Target, ribonuclease VapC from an Omnitrophica bacterium: MKCFVDSSAWIALADRTDQYHLQASAFLRQLSASDLLHTSNYVLAETITRLRRTAGHHVAVRWAEDCRKSHLLHIHYGDQEVDDAALQIFKKYADQELSFVDCASMALMERLNIERIFAFDEDFRKSGFLLVP

Starting binder, a nanobody (VHH): EVQLQASGGGLVQAGGSLRLSCAASRSLSSFLESGWYRQAPGKQRELVASIDSDGSTKYPDSVKGRFAISRDNAENTVYLQMNSLKPEDTAVYYCNTRFFIQVEFWGQGTQVTVSS

In silico complex, binder last:
Amino acid sequence: MKCFVDSSAWIALADRTDQYHLQASAFLRQLSASDLLHTSNYVLAETITRLRRTAGHHVAVRWAEDCRKSHLLHIHYGDQEVDDAALQIFKKYADQELSFVDCASMALMERLNIERIFAFDEDFRKSGFLLVP
Amino acid sequence: EVQLQASGGGLVQAGGSLRLSCAASRSLSSFLESGWYRQAPGKQRELVASIDSDGSTKYPDSVKGRFAISRDNAENTVYLQMNSLKPEDTAVYYCNTRFFIQVEFWGQGTQVTVSS
Repeated sequence: MKCFVDSSAWIALADRTDQYHLQASAFLRQLSASDLLHTSNYVLAETITRLRRTAGHHVAVRWAEDCRKSHLLHIHYGDQEVDDAALQIFKKYADQELSFVDCASMALMERLNIERIFAFDEDFRKSGFLLVP
Repeated sequence: EVQLQASGGGLVQAGGSLRLSCAASRSLSSFLESGWYRQAPGKQRELVASIDSDGSTKYPDSVKGRFAISRDNAENTVYLQMNSLKPEDTAVYYCNTRFFIQVEFWGQGTQVTVSS
């Protein structure tokens, strides 16, 4: 299974006080040996920034270091092509509250042929992705 | 599902040795750190050995030189070799692994009893 991870899921994992922490942790426990997680530099930047505010600097730093070391996780760095595609998605869905980071995630998911997104934001389901857990 | 199965506990006389095994249901390369902890009755759980993805190990002074942690990635198993055992080492031993900060998983305990 291939799965793209949104900042909402990362925050849930990294902060024991997050309302979704147990659900997010249980999802990771259920992954098989062949499962691979994907995320992006855009999601990393957003997550580090939000974790500093919600869980503290130490948590944000340790989370960022863990992501760099993890073999379970593939971090995709966007280029101009990803940025251009994200902007087109952002323009197309004017009537939804998608952030630019969400749109970059969608662009990467299409490039990588990934249908599942690990997130706790219903806007992804409304946009046609398989929201997990 | 990530599962950890700890085994190898038992009764041993002081000065003896035991080897604990922790078999993981997923490749050990998926985890950033694996470790062994112990808890004696009425005491807090304490670290006895850890090994990170680079192979670096840590031990508290109470077991340093007597205990050795290792892993076998082909068998998805983390080992704790315990030598020169003392009655003070009597405890339930637990293994764990960590995916990310705040995201770690624990195995069932295995009892180690060291008789004098």

The site was largely helical, with a hydrophobic patch (target Trp10, Leu13, Leu28, Val59, Trp63 and Leu72) among charged residues (target Arg16, Arg29, Arg62, Asp66 and Lys69). The binder covered it with CDR3 residues 98 to 105, supported by CDR1 and its N-terminus. Residues are numbered sequentially along each chain, without an antibody scheme. All structures and outcomes here were computed rather than measured, and real binding may differ.

## Design 1

The CDR1 mutation p.Arg26Val was predicted to be beneficial. Arginine had hydrogen-bonded to the backbone of target Leu31 and rested against Leu31 and Ala33, whereas valine only grazed Leu31. This loss of contact did not explain the gain. The design became the parent sequence, on which further mutations were made.

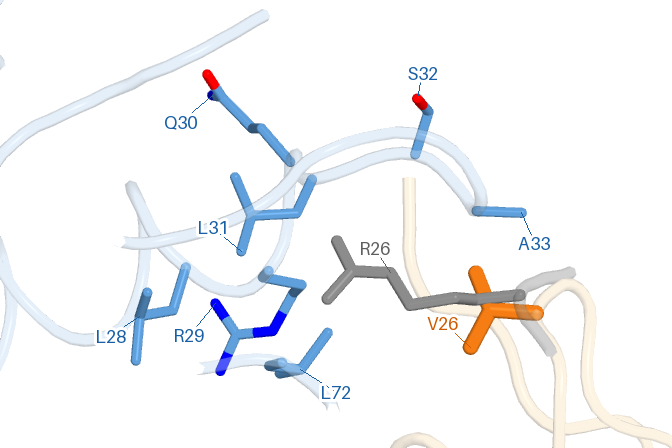
Close-up of p.Arg26Val, with the old side chain gray, the new one orange and target residues, including Leu31 and Ala33, blue. These views use one predicted model apiece and draw its polar contacts as dashes; a bond that most other predictions lack is treated as absent in the text.

## Design 2

Together, p.Leu32Trp/p.Phe100Leu were predicted to be strongly deleterious. In the parent sequence, CDR1 Leu32 lay against target Asp66, Lys69 and Ser70, while CDR3 Phe100 sat among target Trp10, Leu28, Asp66, Cys67 and Ser70. The mutant could not be placed reliably. Added bulk at 32, loss of the ring at 100, or both may have been responsible.

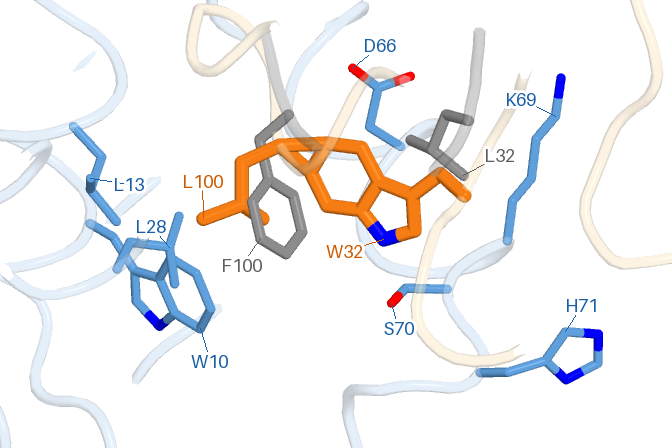
Mutations p.Leu32Trp/p.Phe100Leu, with target Trp10, Leu28, Asp66 and Lys69.

## Design 3

In CDR3, p.Val103Pro was predicted to be deleterious. The side chain left target Leu13 for Ser25 and Leu28, and binder Phe100 gained contact with target Leu37. Proline restricts the backbone and lacks an amide hydrogen, so it may have suited this loop less well than valine.

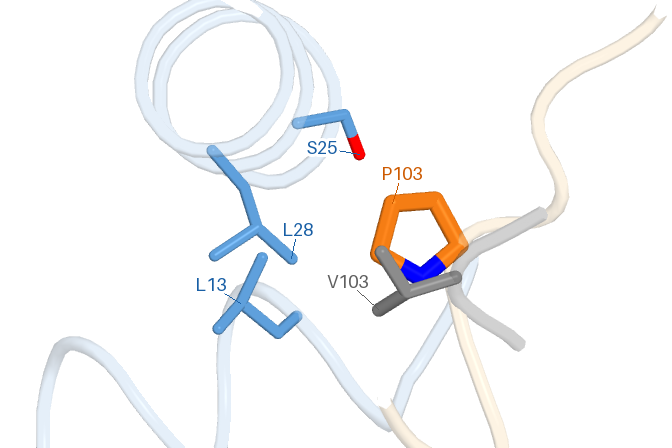
Mutation p.Val103Pro, with target Leu13, Ser25 and Leu28.

## Design 4

Shortening a CDR3 side chain with p.Gln102Asn was predicted to be beneficial. Glutamine had touched target Ala14 and Arg16, hydrogen-bonding to the latter. Asparagine kept the Arg16 interactions and added hydrogen bonds to the target's Ala14 backbone and, through its own backbone, to target His21. The shorter amide probably fitted these polar partners better, and it joined the parent sequence.

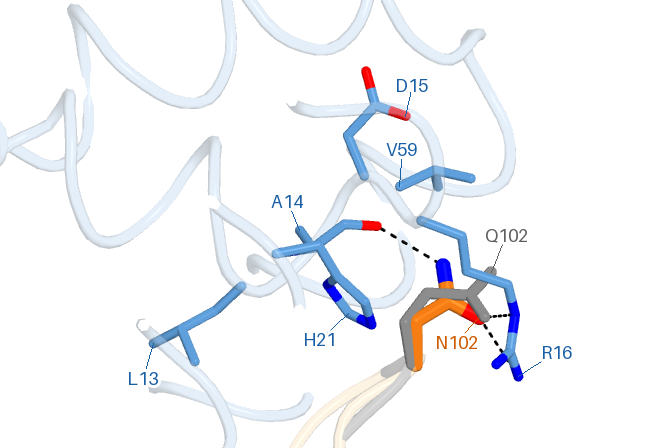
Mutation p.Gln102Asn, with target Ala14, Arg16 and His21.

## Design 5

At the same position, p.Asn102Phe was predicted to be deleterious. The ring exchanged asparagine's hydrogen bonds for hydrophobic contact with target Leu13, Ala14, Leu51, Val59 and Trp63. Binder Phe99 and Phe100 both lost target Leu28, although binder Val103 gained it and Phe100 reached target Leu73. The new packing apparently did not make up for the losses.

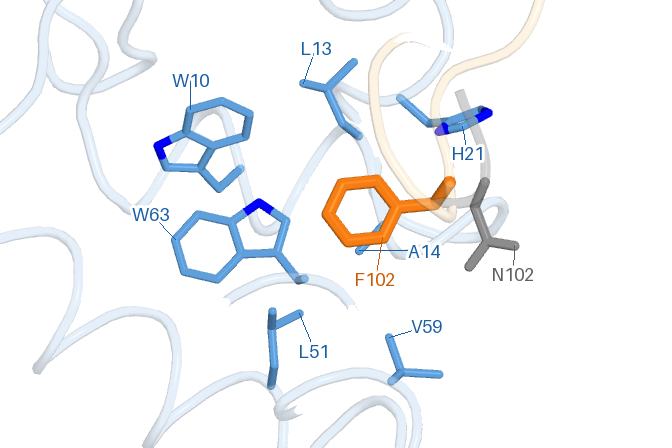
Mutation p.Asn102Phe, with target Leu13, Leu51, Val59 and Trp63.

## Design 6

A strongly deleterious effect was predicted for p.Asn102Leu. Leucine lay against target Ala14, Asp15, Arg16 and His21 but made none of the former hydrogen bonds. Binder Glu1 and Val2 also lost interactions with target Arg29. Since leucine is close to asparagine in size, the result suggested that polarity mattered here.

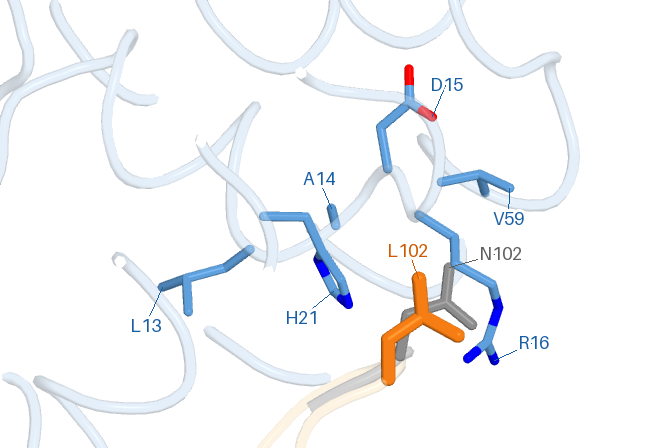
Mutation p.Asn102Leu, with target Ala14, Asp15, Arg16 and His21.

## Design 7

The pair p.Ser30Leu/p.Phe105Trp was predicted to be deleterious. Both larger residues kept their target partners: Leu72 for CDR1 position 30, and Leu28 and Arg29 for CDR3 position 105. Salt bridges from binder Glu1 to target Arg29 and binder Glu104 to target Arg16 disappeared, while one formed between binder Asp52 and target Lys69. Extra bulk at either position may have shifted the binder.

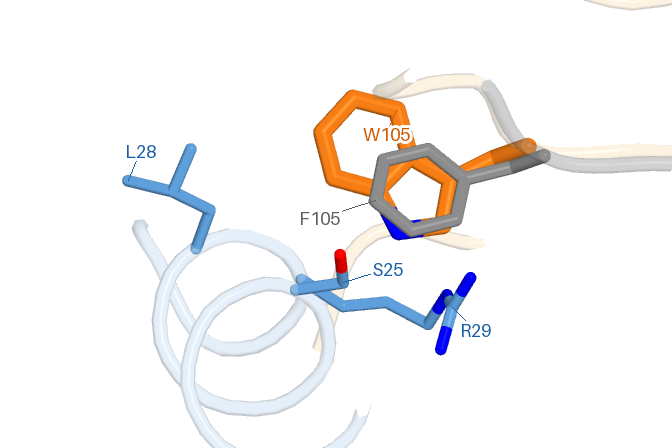
Mutation p.Phe105Trp, with target Ser25, Leu28 and Arg29.

## Design 8

The pair p.Ser34Met/p.Phe99Leu was predicted to be beneficial. CDR1 position 34 had no consistent target contact before or after. In CDR3, Leu99 met target Leu28 and Leu72 as phenylalanine had, and neighbouring Phe100 gained target Leu37. A smaller residue at 99 may have let that ring settle, but the two effects could not be separated. Both mutations entered the parent sequence.

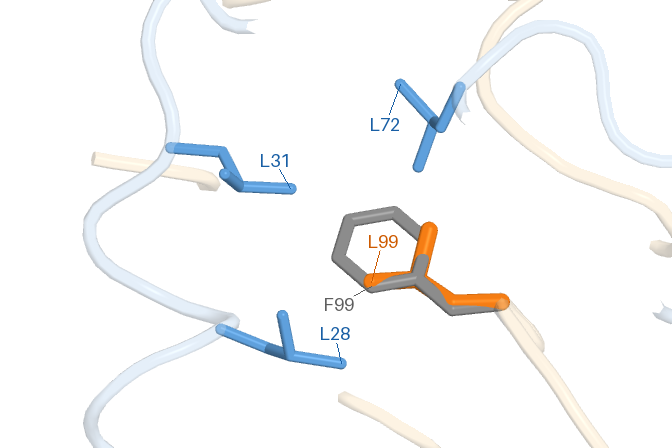
Mutation p.Phe99Leu, with target Leu28, Leu31 and Leu72.

## Design 9

In CDR1, p.Ser29Arg was predicted to be neutral. Serine and arginine each only brushed target His71, so the added length and charge seemed to find no useful partner. The parent sequence kept serine.

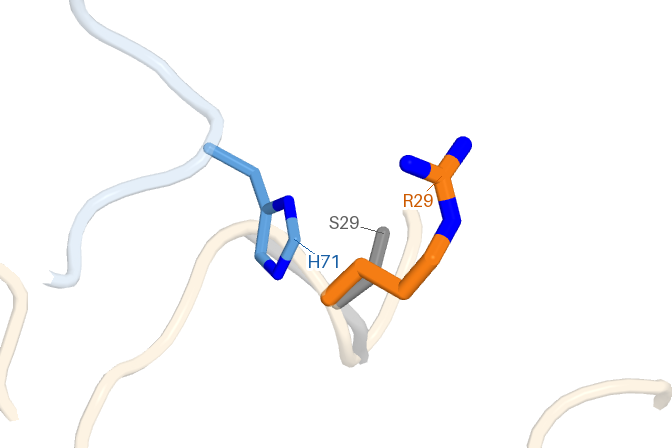
Mutation p.Ser29Arg, with target His71.

## Design 10

Repeated on the updated parent sequence, p.Asn102Phe was again predicted to be deleterious. The ring once more met target Leu13, Ala14, Leu51, Val59 and Trp63 at the expense of asparagine's hydrogen bonds. Binder Leu99 lost target Leu28, binder Phe100 lost target Leu37, and binder Glu104 lost its salt bridge to target Arg16. Accommodating the ring seemed to disturb the rest of CDR3.

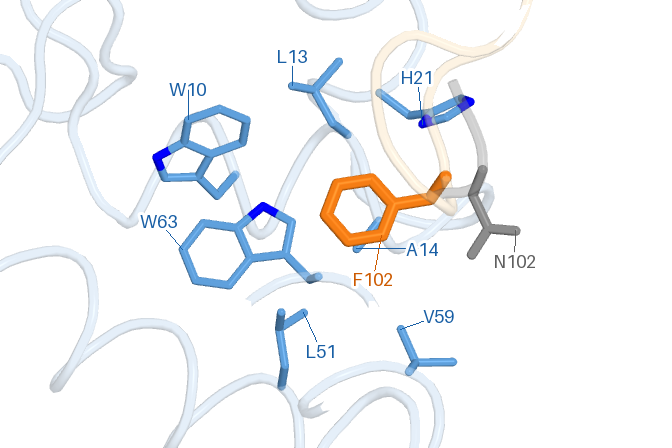
Mutation p.Asn102Phe, with target Leu13, Ala14, Val59 and Trp63.

## Design 11

The conservative mutation p.Val103Ile was predicted to be strongly deleterious. Isoleucine touched target Leu13 just as valine had, so the local contacts offered little explanation. Elsewhere, binder Glu1 lost its salt bridge and Val2 a hydrogen bond to target Arg29, and binder Phe100 lost target Leu37. One extra carbon may have been enough to displace a closely fitted loop.

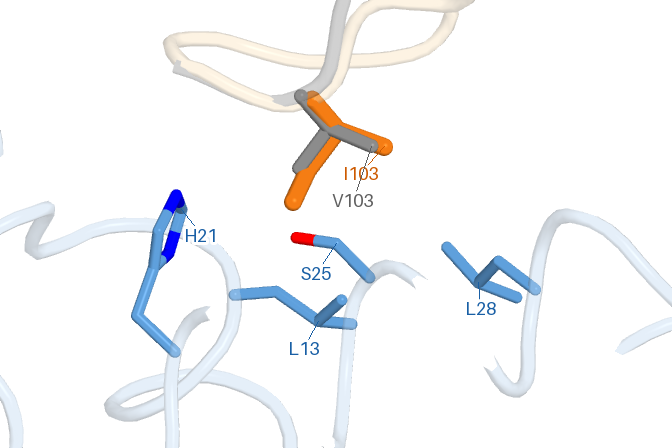
Mutation p.Val103Ile, with target Leu13, His21, Ser25 and Leu28.

## Design 12

For p.Leu32Phe in CDR1, the prediction was strongly deleterious. Leucine had rested on target Asp66 and Lys69, but phenylalanine kept only Lys69, and binder Phe100 lost target Leu37. An aromatic residue at 32 was thus unfavorable even without a second mutation, perhaps because a rigid ring fitted poorly against this target helix.

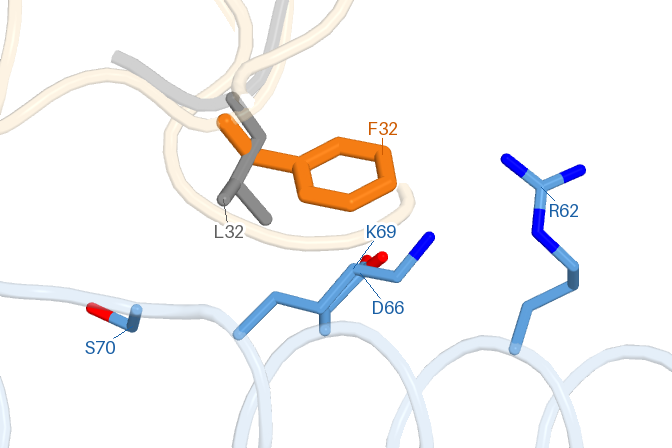
Mutation p.Leu32Phe, with target Arg62, Asp66, Lys69 and Ser70.

## Design 13

A neutral effect was predicted for p.Ser30Val. Either residue at this CDR1 position lay against target Leu72, and making the contact more hydrophobic brought no evident advantage. The mutation was not carried forward.

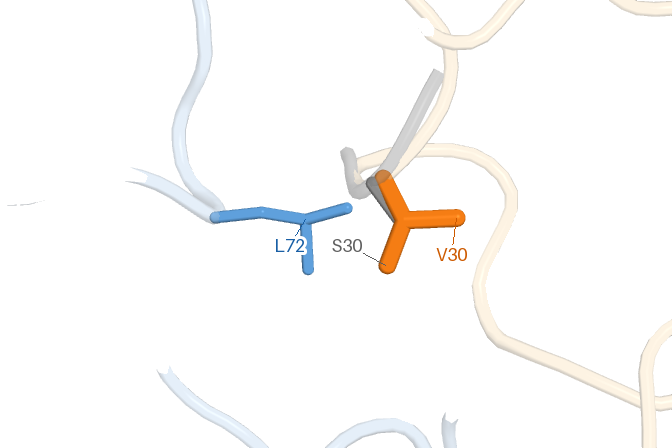
Mutation p.Ser30Val, with target Leu72.

## Design 14

The CDR3 combination p.Arg98Glu/p.Phe105Ile was predicted to be deleterious. Binder Arg98 had formed a salt bridge with target Asp66 while lying near the like-charged target Arg62; glutamate paired with Arg62 instead. Isoleucine at 105 kept target Arg29 but lost Ser25 and Leu28, and the binder's N-terminus lost interactions with Arg29. The charge reversal, the reduced packing, or both could have accounted for the decline.

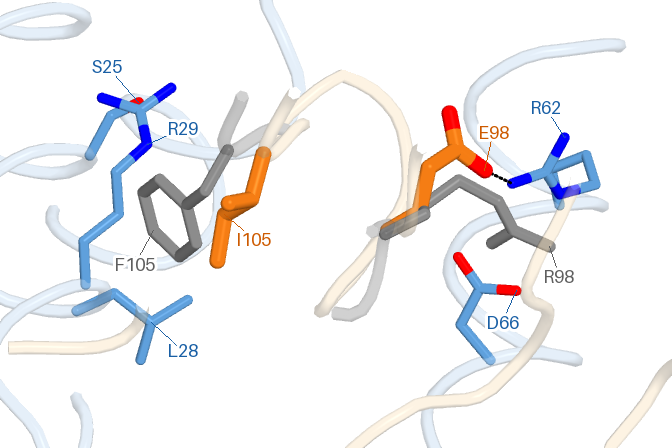
Mutations p.Arg98Glu/p.Phe105Ile, with target Ser25, Leu28, Arg29, Arg62 and Asp66.

## Design 15

Also in CDR3, p.Arg98Tyr/p.Val103Asn was predicted to be deleterious. Tyrosine replaced the salt bridge to target Asp66 with hydrogen bonds to Arg62 and Asp66. Asparagine traded valine's packing against target Leu13 for hydrogen bonds to that residue's backbone and to target Ser25, plus contact with Leu28. Meanwhile, binder Phe100 lost target Leu37, binder Asn102 its bond to target His21, and binder Glu104 its salt bridge to target Arg16. The new bonds apparently did not compensate, though neither mutation was tested alone.

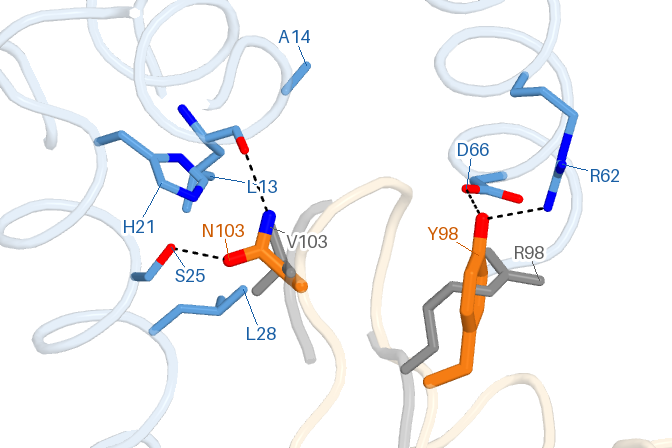
Mutations p.Arg98Tyr/p.Val103Asn, with target Leu13, Ser25, Arg62 and Asp66.

## Design 16

Removing a CDR3 side chain with p.Asn102Gly was predicted to be strongly deleterious. Glycine lost the hydrogen bonds and made only glancing contact with target Leu13, Arg16 and His21. Binder Glu1 and Val2 also lost their polar links to target Arg29. The missing amide was a likely cause, possibly compounded by a more flexible backbone.

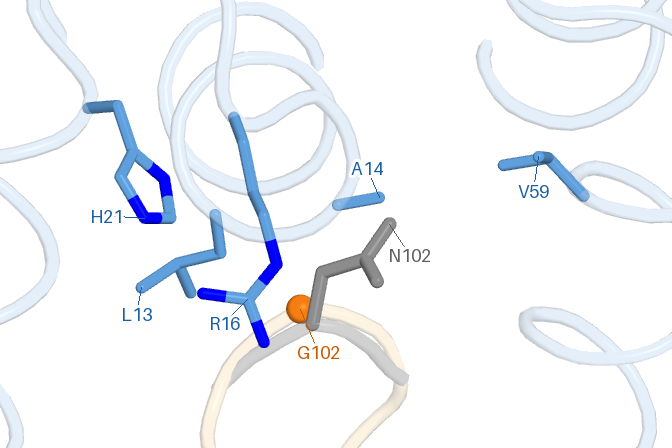
Mutation p.Asn102Gly, with target Leu13, Ala14, Arg16 and His21.

## Design 17

The CDR1 mutations p.Val26Lys/p.Leu32Tyr were together predicted to be strongly deleterious. Valine had only grazed target Ala33, and lysine found no stable partner. Tyrosine met target Leu72 in place of Asp66 and Lys69, while binder Phe100 lost target Leu37 and binder Glu104 its salt bridge to target Arg16. This was consistent with poor tolerance of rings at 32, although the lysine may have contributed.

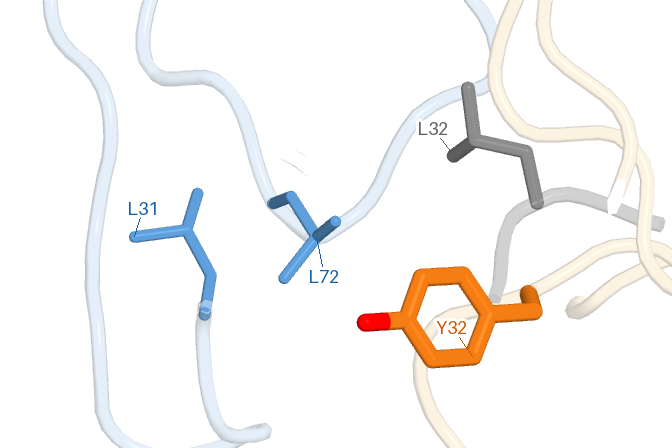
Mutation p.Leu32Tyr, with the old binder overlaid on the new pose, beside target Leu31 and Leu72.

## The final design and what the target favored

Design 8 was the best overall, carrying p.Arg26Val/p.Ser34Met/p.Phe99Leu/p.Gln102Asn. Together these mutations were predicted to be strongly beneficial relative to the start, with moderate confidence in the modelled interface.

Final sequence: EVQLQASGGGLVQAGGSLRLSCAASVSLSSFLEMGWYRQAPGKQRELVASIDSDGSTKYPDSVKGRFAISRDNAENTVYLQMNSLKPEDTAVYYCNTRLFINVEFWGQGTQVTVSS

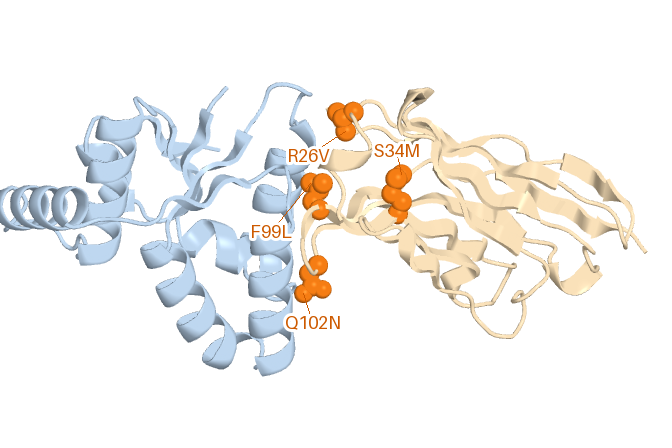
The final complex, with the target pale blue, the binder pale orange and side chains that differ from the start as orange spheres.

The predictions favored an interface carried by CDR3, with a hydrophobic core. Binder Leu99 covered target Leu28 and Leu72, and binder Phe100 sat among target Trp10, Leu28 and Leu37. Binder Ile101, which was never varied, met target Val59 and Trp63, and binder Phe105 lay along target Ser25, Leu28 and Arg29. Around this core, binder Glu1, Arg98 and Glu104 paired with the oppositely charged target Arg29, Asp66 and Arg16, respectively, although their individual contributions were not isolated.

The clearest predicted preferences in the binder were a short, hydrogen-bonding amide at 102, a compact valine at 103 and leucine at 32. Valine was favored over arginine at 26, Met34 and Leu99 were favored as a pair, and the single mutations at 29 and 30 made little difference. The predictions argued against aromatic residues at 32, hydrophobic residues or glycine at 102, and isoleucine or proline at 103. They also generally disfavored new local contacts that came at the cost of existing ones along CDR3 or between the binder's N-terminus and target Arg29.